# Side-chain changes in a minibinder against a DUF222 domain-containing protein

The target was a DUF222 domain-containing protein from Mycobacteriaceae.

Target sequence: MAADRFCSNVCSIRWWRGVFLSSEQARQRIGAALDAIDAAHDVLRRTSSDLVGTGFRIDVAERLETQDRTNRGLMYRFFGEIADPPDEAGSLPVARSMLWARLRVSPGELRRRFALAARIRPRRSLTGPPLDPELPALAAAVAAGGG

Starting binder sequence: MSAQDEAIVIIDEGLEALDRLRRERYGPDDDLDVFTEEDEEDEEAAFEDIDERVAEMLERMGA

All structures and effects described here were predicted, and none rests on a binding measurement.

## F35→L

F35→L, in the loop between the binder's two helices, was predicted to boost binding over the starting design. Leucine lay against target R111, as phenylalanine had. Elsewhere, binder L15 gained a contact with target R112, while binder R22 came near the like charges of target R111 and R112. The smaller side chain may have let this region settle more closely against the target. The mutant became the incumbent, the best design so far and the basis for further changes.

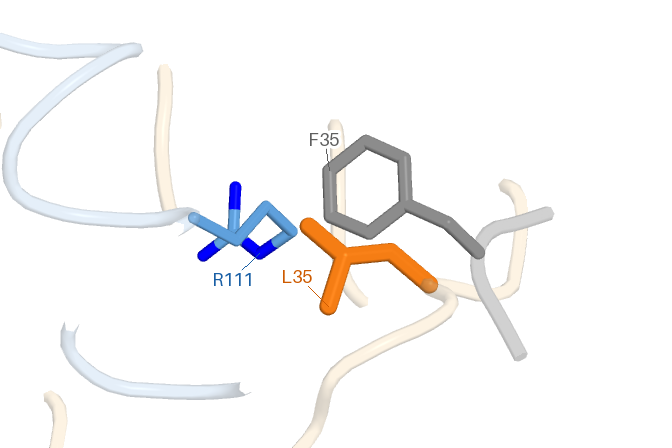
F35→L beside target R111, with the old side chain in gray, the new one in orange and the target in blue. The close-ups each come from a single predicted structure, whose polar contacts are dashed; the description keeps to bonds found in a majority of the models.

## Q4→N

Shortening a helix 1 amide with Q4→N gave a mutant predicted to bind better. Glutamine had hydrogen-bonded to the backbone of target V142 and touched V142 and G145, whereas asparagine bonded to the backbone of target R69. Binder A3 and D5 gained contacts with target A141 and T66, respectively, although binder I50 lost target L138. The shorter amide may have seated the start of the helix better, and the change was carried forward.

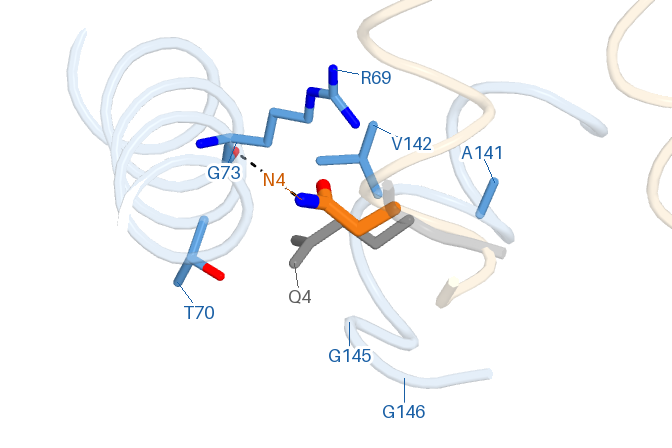
Q4→N among target residues including R69, V142 and G145.

## V9→Q

V9→Q in helix 1 left predicted binding about the same. Valine had rested against target R69, and glutamine formed a hydrogen bond to it instead. That bond probably did little more than repay the cost of removing water from the amide. The incumbent kept V9.

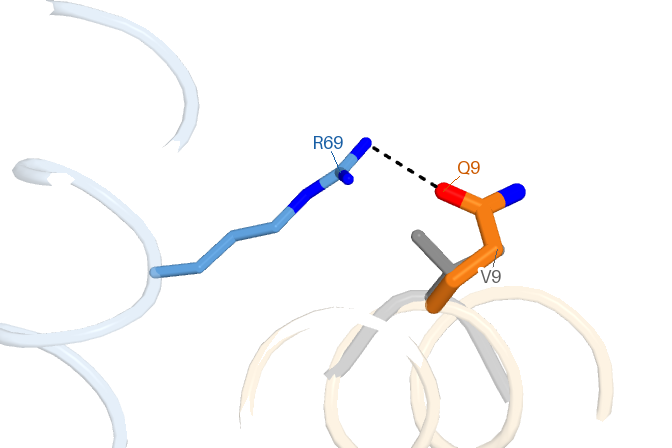
V9→Q next to target R69.

## V54→A

The helix 2 mutant V54→A was predicted to bind about as well as the incumbent and was not adopted. Alanine retained the contacts with target A137 and L138. Binder A7 and L58 also reached target A141, and binder I50 regained target L138, so neighboring residues may have made up for the lost bulk.

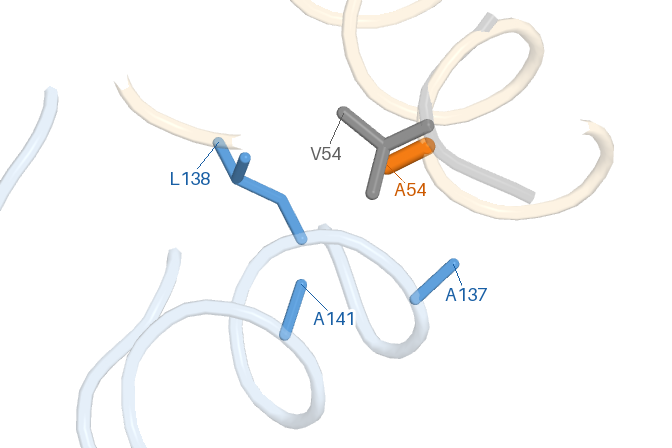
V54→A with target A137, L138 and A141.

## I11→Y

I11→Y in helix 1 was predicted to diminish binding sharply. Isoleucine had sat against the nonpolar target residues L116 and L138, and the tyrosine mutant could not be placed reliably on the target. A large ring with a polar hydroxyl probably did not fit this hydrophobic site. I11 was retained.

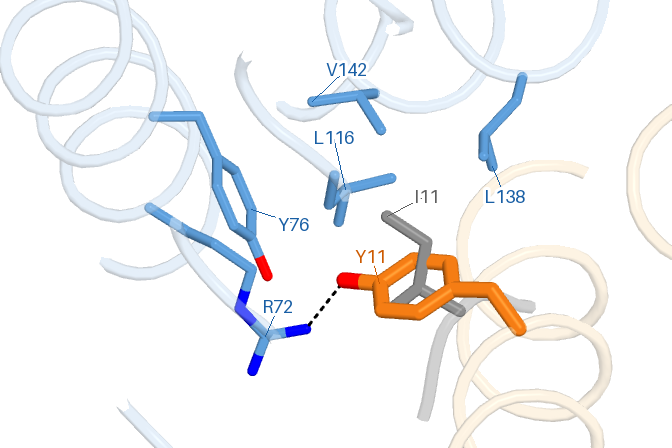
I11→Y among target R72, Y76, L116, L138 and V142.

## S2→N

Near the binder's N terminus, S2→N made no appreciable difference to predicted binding. Both serine and asparagine touched target G146, which has no side chain for a longer residue to engage. The incumbent stood.

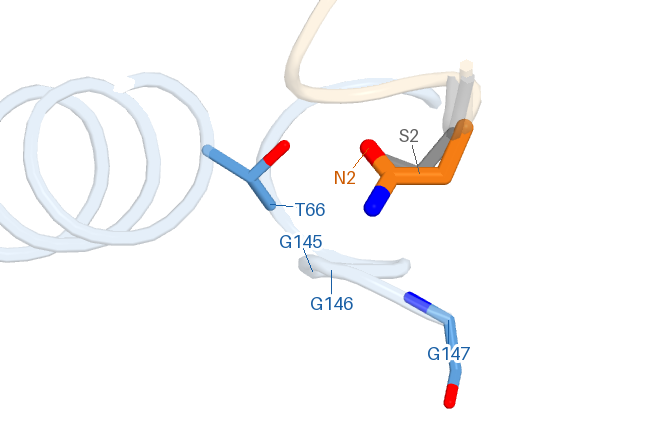
S2→N near target T66, G145, G146 and G147.

## V54→I

With V54→I in helix 2, the binder was predicted to bind worse. Isoleucine still met target A137 and L138, but the binder shifted on the target. Binder I8 gained a contact with target G146, while binder A3, N4 and D5 lost their respective interactions with target A141, the R69 backbone and T66. Since alanine had been tolerated, the extra bulk probably displaced the binder enough to unseat the start of helix 1. The change was dropped.

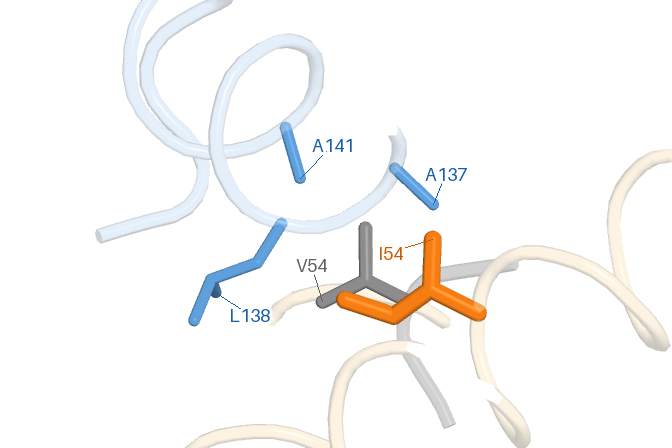
V54→I with target A137, L138 and A141.

## D33→L

The loop change D33→L was predicted to be roughly neutral. Leucine lay against target P107 just as aspartate had, and making this contact more hydrophobic brought no evident benefit. D33 stayed in the incumbent.

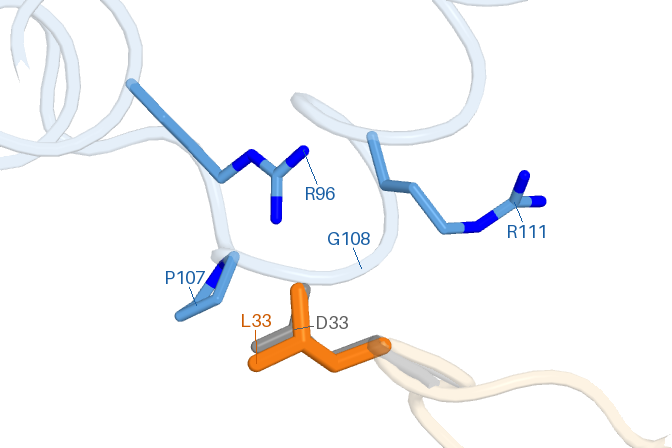
D33→L near target R96, P107, G108 and R111.

## E44→K

Reversing a helix 2 charge with E44→K left predicted binding essentially unchanged. Glutamate had only grazed target R119, and lysine found no lasting partner, which suggested that the position contributed little in this design. The change was not kept.

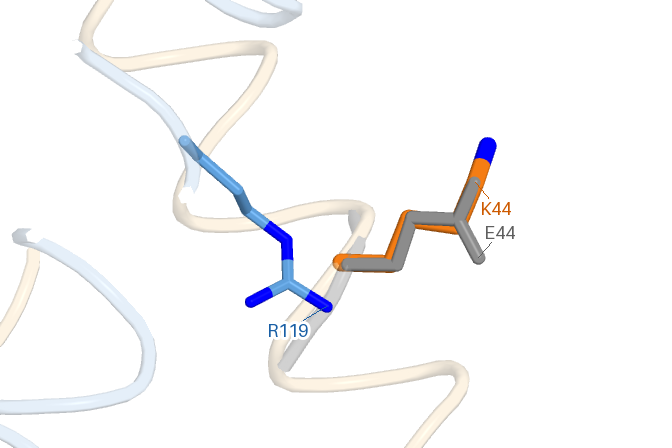
E44→K near target R119.

## D19→Q/R22→Q

The helix 1 double mutant D19→Q/R22→Q was predicted to bind much like the incumbent, which remained in place. The salt bridge from binder D19 to target R112 gave way to a marginal contact, while replacing binder R22 removed a positive charge from beside target R111 and R112. Target R112 also gained a salt bridge with binder D31 and lost its contact with binder L15. These gains and losses may have cancelled, but neither change was tested alone.

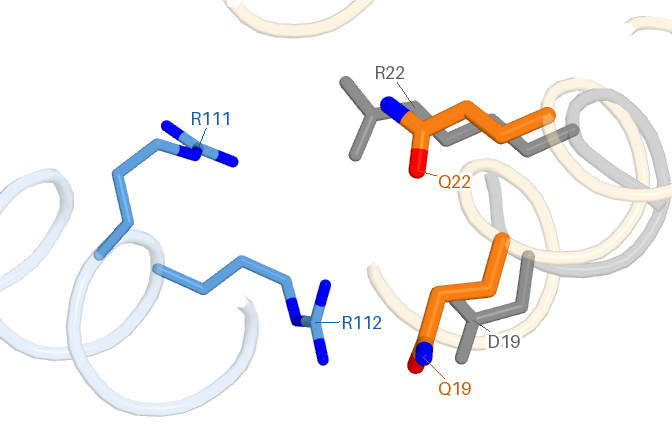
D19→Q/R22→Q with target R111 and R112.

## L35→F

Restoring the loop phenylalanine with L35→F was predicted to diminish binding. Either residue contacted target R111, but with the ring present, binder D31 lost its hydrogen bonds to target S106 and the G108 backbone. Binder R22 also moved away from the like charge of target R112, evidently without compensating. The result again suggested that leucine let the surrounding loop sit better, and L35 was kept.

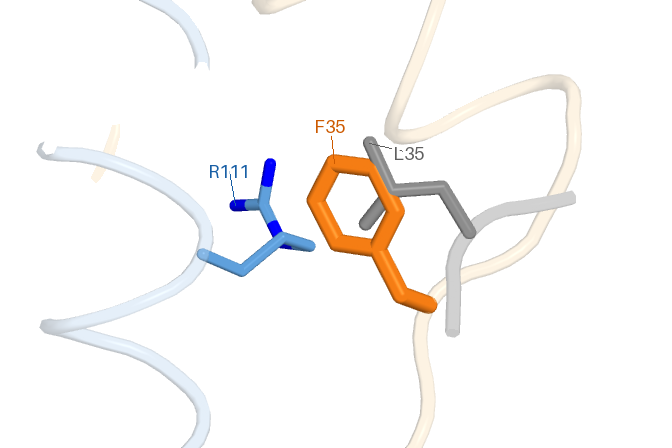
L35→F beside target R111.

## N4→H/V54→T

N4→H/V54→T, with a change in each helix, had little net effect on predicted binding. Histidine gave up the hydrogen bond to the target R69 backbone and leaned on target V142 and G145. Threonine, similar in size to valine, stayed against target A137 and L138. Binder I50 regained target L138, while binder A3 and D5 lost target A141 and T66. The N4 hydrogen bond thus appeared dispensable in this combination. Neither change was adopted.

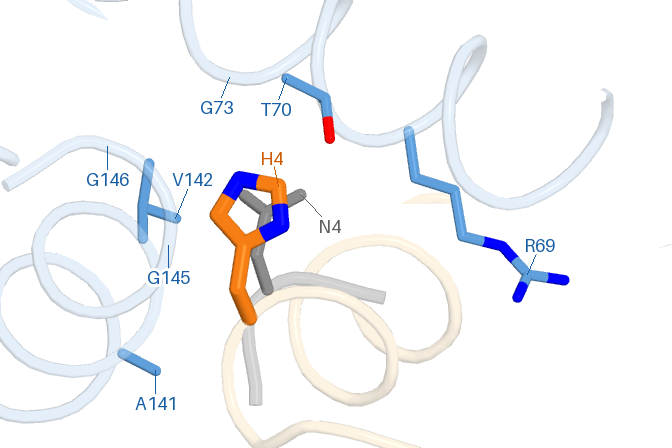
N4→H among target residues including R69, V142 and G145.

## S2→R

S2→R at the binder's N-terminal end neither boosted nor diminished predicted binding appreciably. Arginine exchanged the contact with target G146 for glancing ones with target T66, T70 and G145. As with asparagine, the result pointed to a tolerant position at the edge of the interface. Serine remained.

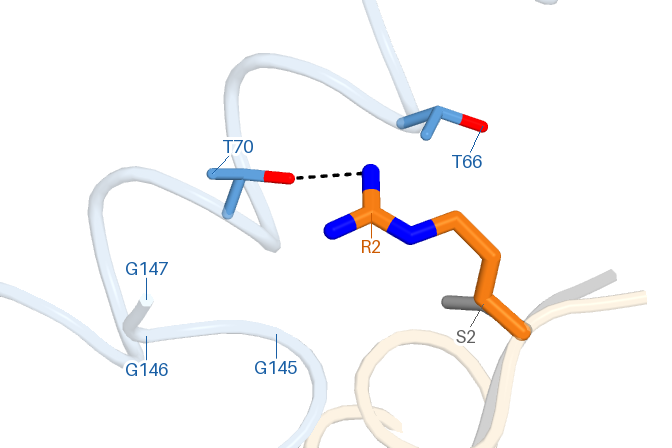
S2→R near target residues including T66, T70, G145 and G146.

## D31→N/V54→M

The mutant D31→N/V54→M, altered in the loop and helix 2, was predicted to bind far worse and was discarded. Binder D31 had hydrogen-bonded to target S106 and the G108 backbone, and binder V54 had touched target A137 and L138. No dependable binding geometry emerged for the mutant. Crowding by methionine would fit the isoleucine result, but the neutral amide at position 31 could also have weakened the loop's hydrogen bonds, and the two effects could not be separated.

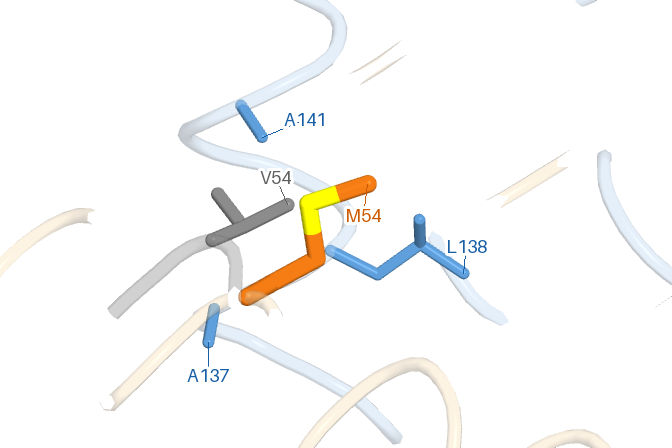
V54→M with target A137, L138 and A141.

## V9→I/D30→A

Combining helix 1 and loop changes in V9→I/D30→A was predicted to boost binding. Isoleucine rested against target R69 as valine had, and neither residue at position 30 made a lasting target contact, so the contacts did not explain the gain. Fuller coverage of the arginine's aliphatic stem or a change in loop preference was possible, but neither change could be credited alone. Both entered the new incumbent.

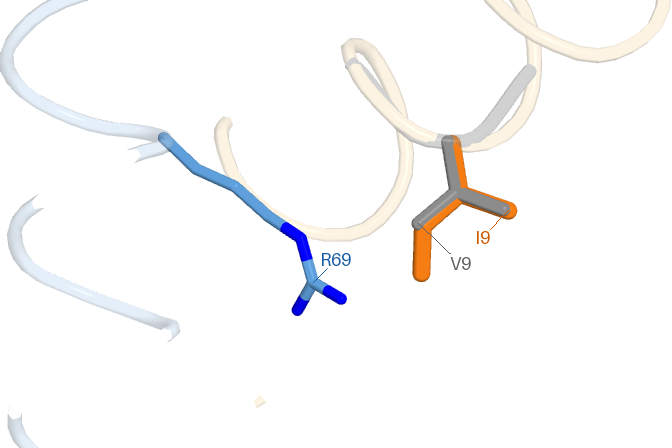
V9→I next to target R69.

## D51→V

A large loss of predicted binding followed D51→V in helix 2. Aspartate had touched target L135 and A137 and hydrogen-bonded to the backbone of A137 and L138. These backbone groups lie at the start of a target helix, where exposed NH groups suit a carboxylate. Valine cannot accept such bonds, which probably explains why the mutant had no well-defined placement. D51 was retained.

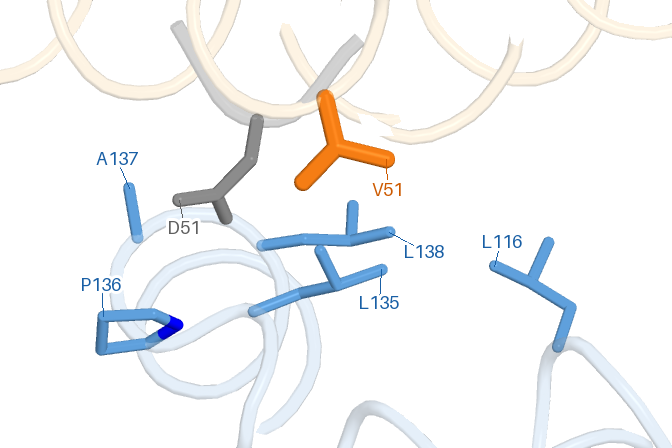
D51→V laid onto the earlier design's pose, with target L116, L135, P136, A137 and L138.

## E43→F

E43→F in helix 2 was predicted to diminish binding greatly. The salt bridge to target R111 disappeared, and the ring lay against target R112 instead. The backbone of binder D33 gained a hydrogen bond to target R111, but binder L15 lost target R112 and binder D31 lost its bonds to target S106 and G108. The glutamate therefore seemed to help position the neighboring loop as well as pair with a charge. The incumbent was unchanged.

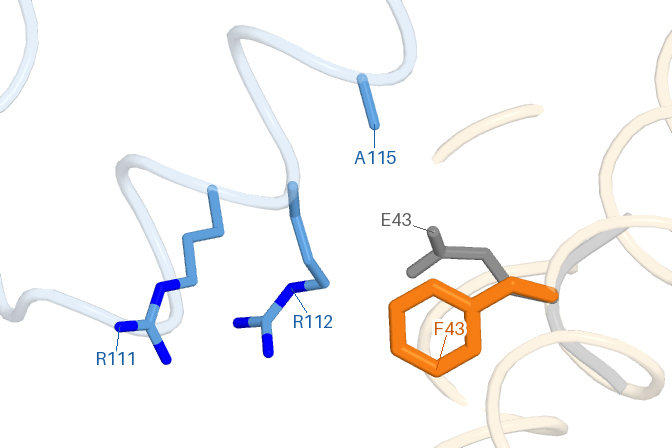
E43→F with target R111, R112 and A115.

## E44→Y/D51→F

Placing two aromatic residues in helix 2 with E44→Y/D51→F gave a mutant predicted to bind far worse. It lacked both the carboxylate of E44, which in this incumbent formed a salt bridge with target R119, and that of D51, which bonded to the backbone of target A137 and L138. Its position on the target could not be modelled with confidence. The earlier single changes made D51 the likelier cause, although a contribution from tyrosine was not excluded. Neither change was kept.

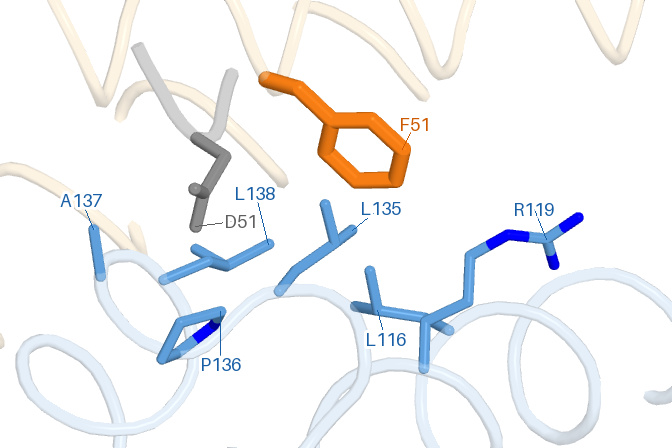
D51→F among target residues including R119, L135, A137 and L138.

## L32→Y

The loop mutant L32→Y was predicted to bind worse and was set aside. The backbone of L32 had hydrogen-bonded to target R111, whereas tyrosine only brushed target G108 and R111. Because the lost bond came from the main chain, the new side chain probably acted by altering the loop's conformation.

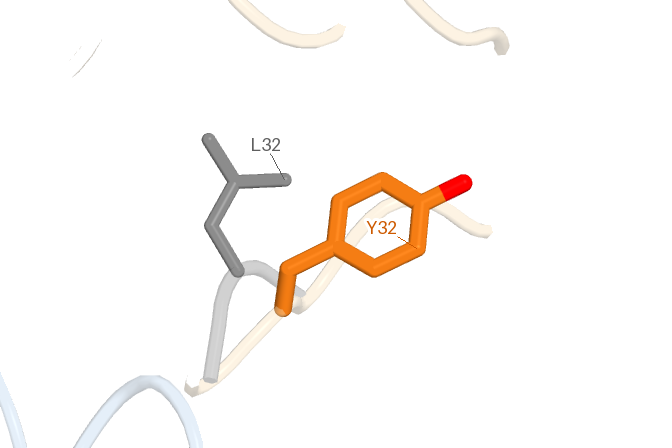
Close-up of L32→Y in the binder.

## The resulting design and the target's preferences

The best design overall carried Q4→N/V9→I/D30→A/F35→L. It was predicted to bind far better than the starting design, and its interface was modelled with confidence.

Final binder sequence: MSANDEAIIIIDEGLEALDRLRRERYGPDADLDVLTEEDEEDEEAAFEDIDERVAEMLERMGA

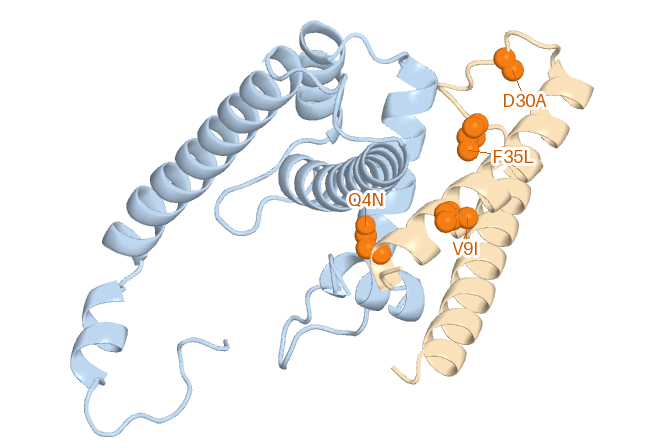
The final complex, with the target in pale blue, the binder in pale orange and side chains that differ from the start as orange spheres.

The predictions favored a closely fitted nonpolar surface against the target patch around L116, L135, A137 and L138. Binder I11, F47 and V54 supplied much of it, although F47 was never varied. Position 11 suited isoleucine, and position 54 accepted side chains no larger than valine. Beside this patch, aspartate was favored at position 51, where it could accept hydrogen bonds from the target backbone.

Around that core, the modelled interface paired acidic binder residues with target arginines: D12 with R72, D19 with R112, D33 with R96, E43 with R111 and E44 with R119. Of those changed, E43 appeared the most important, whereas D33, E44 and D19 (together with R22) were replaced in an earlier incumbent at little predicted cost. In the binder loop, the predictions favored leucine at positions 32 and 35, with D31 bonded to target S106 and G108. Near target R69, they favored asparagine over glutamine at binder position 4, and isoleucine at position 9 when accompanied by A30.

The predictions argued against tyrosine at binder positions 11 and 32, phenylalanine at 35 and 43, added bulk at 54, and nonpolar replacements for D51.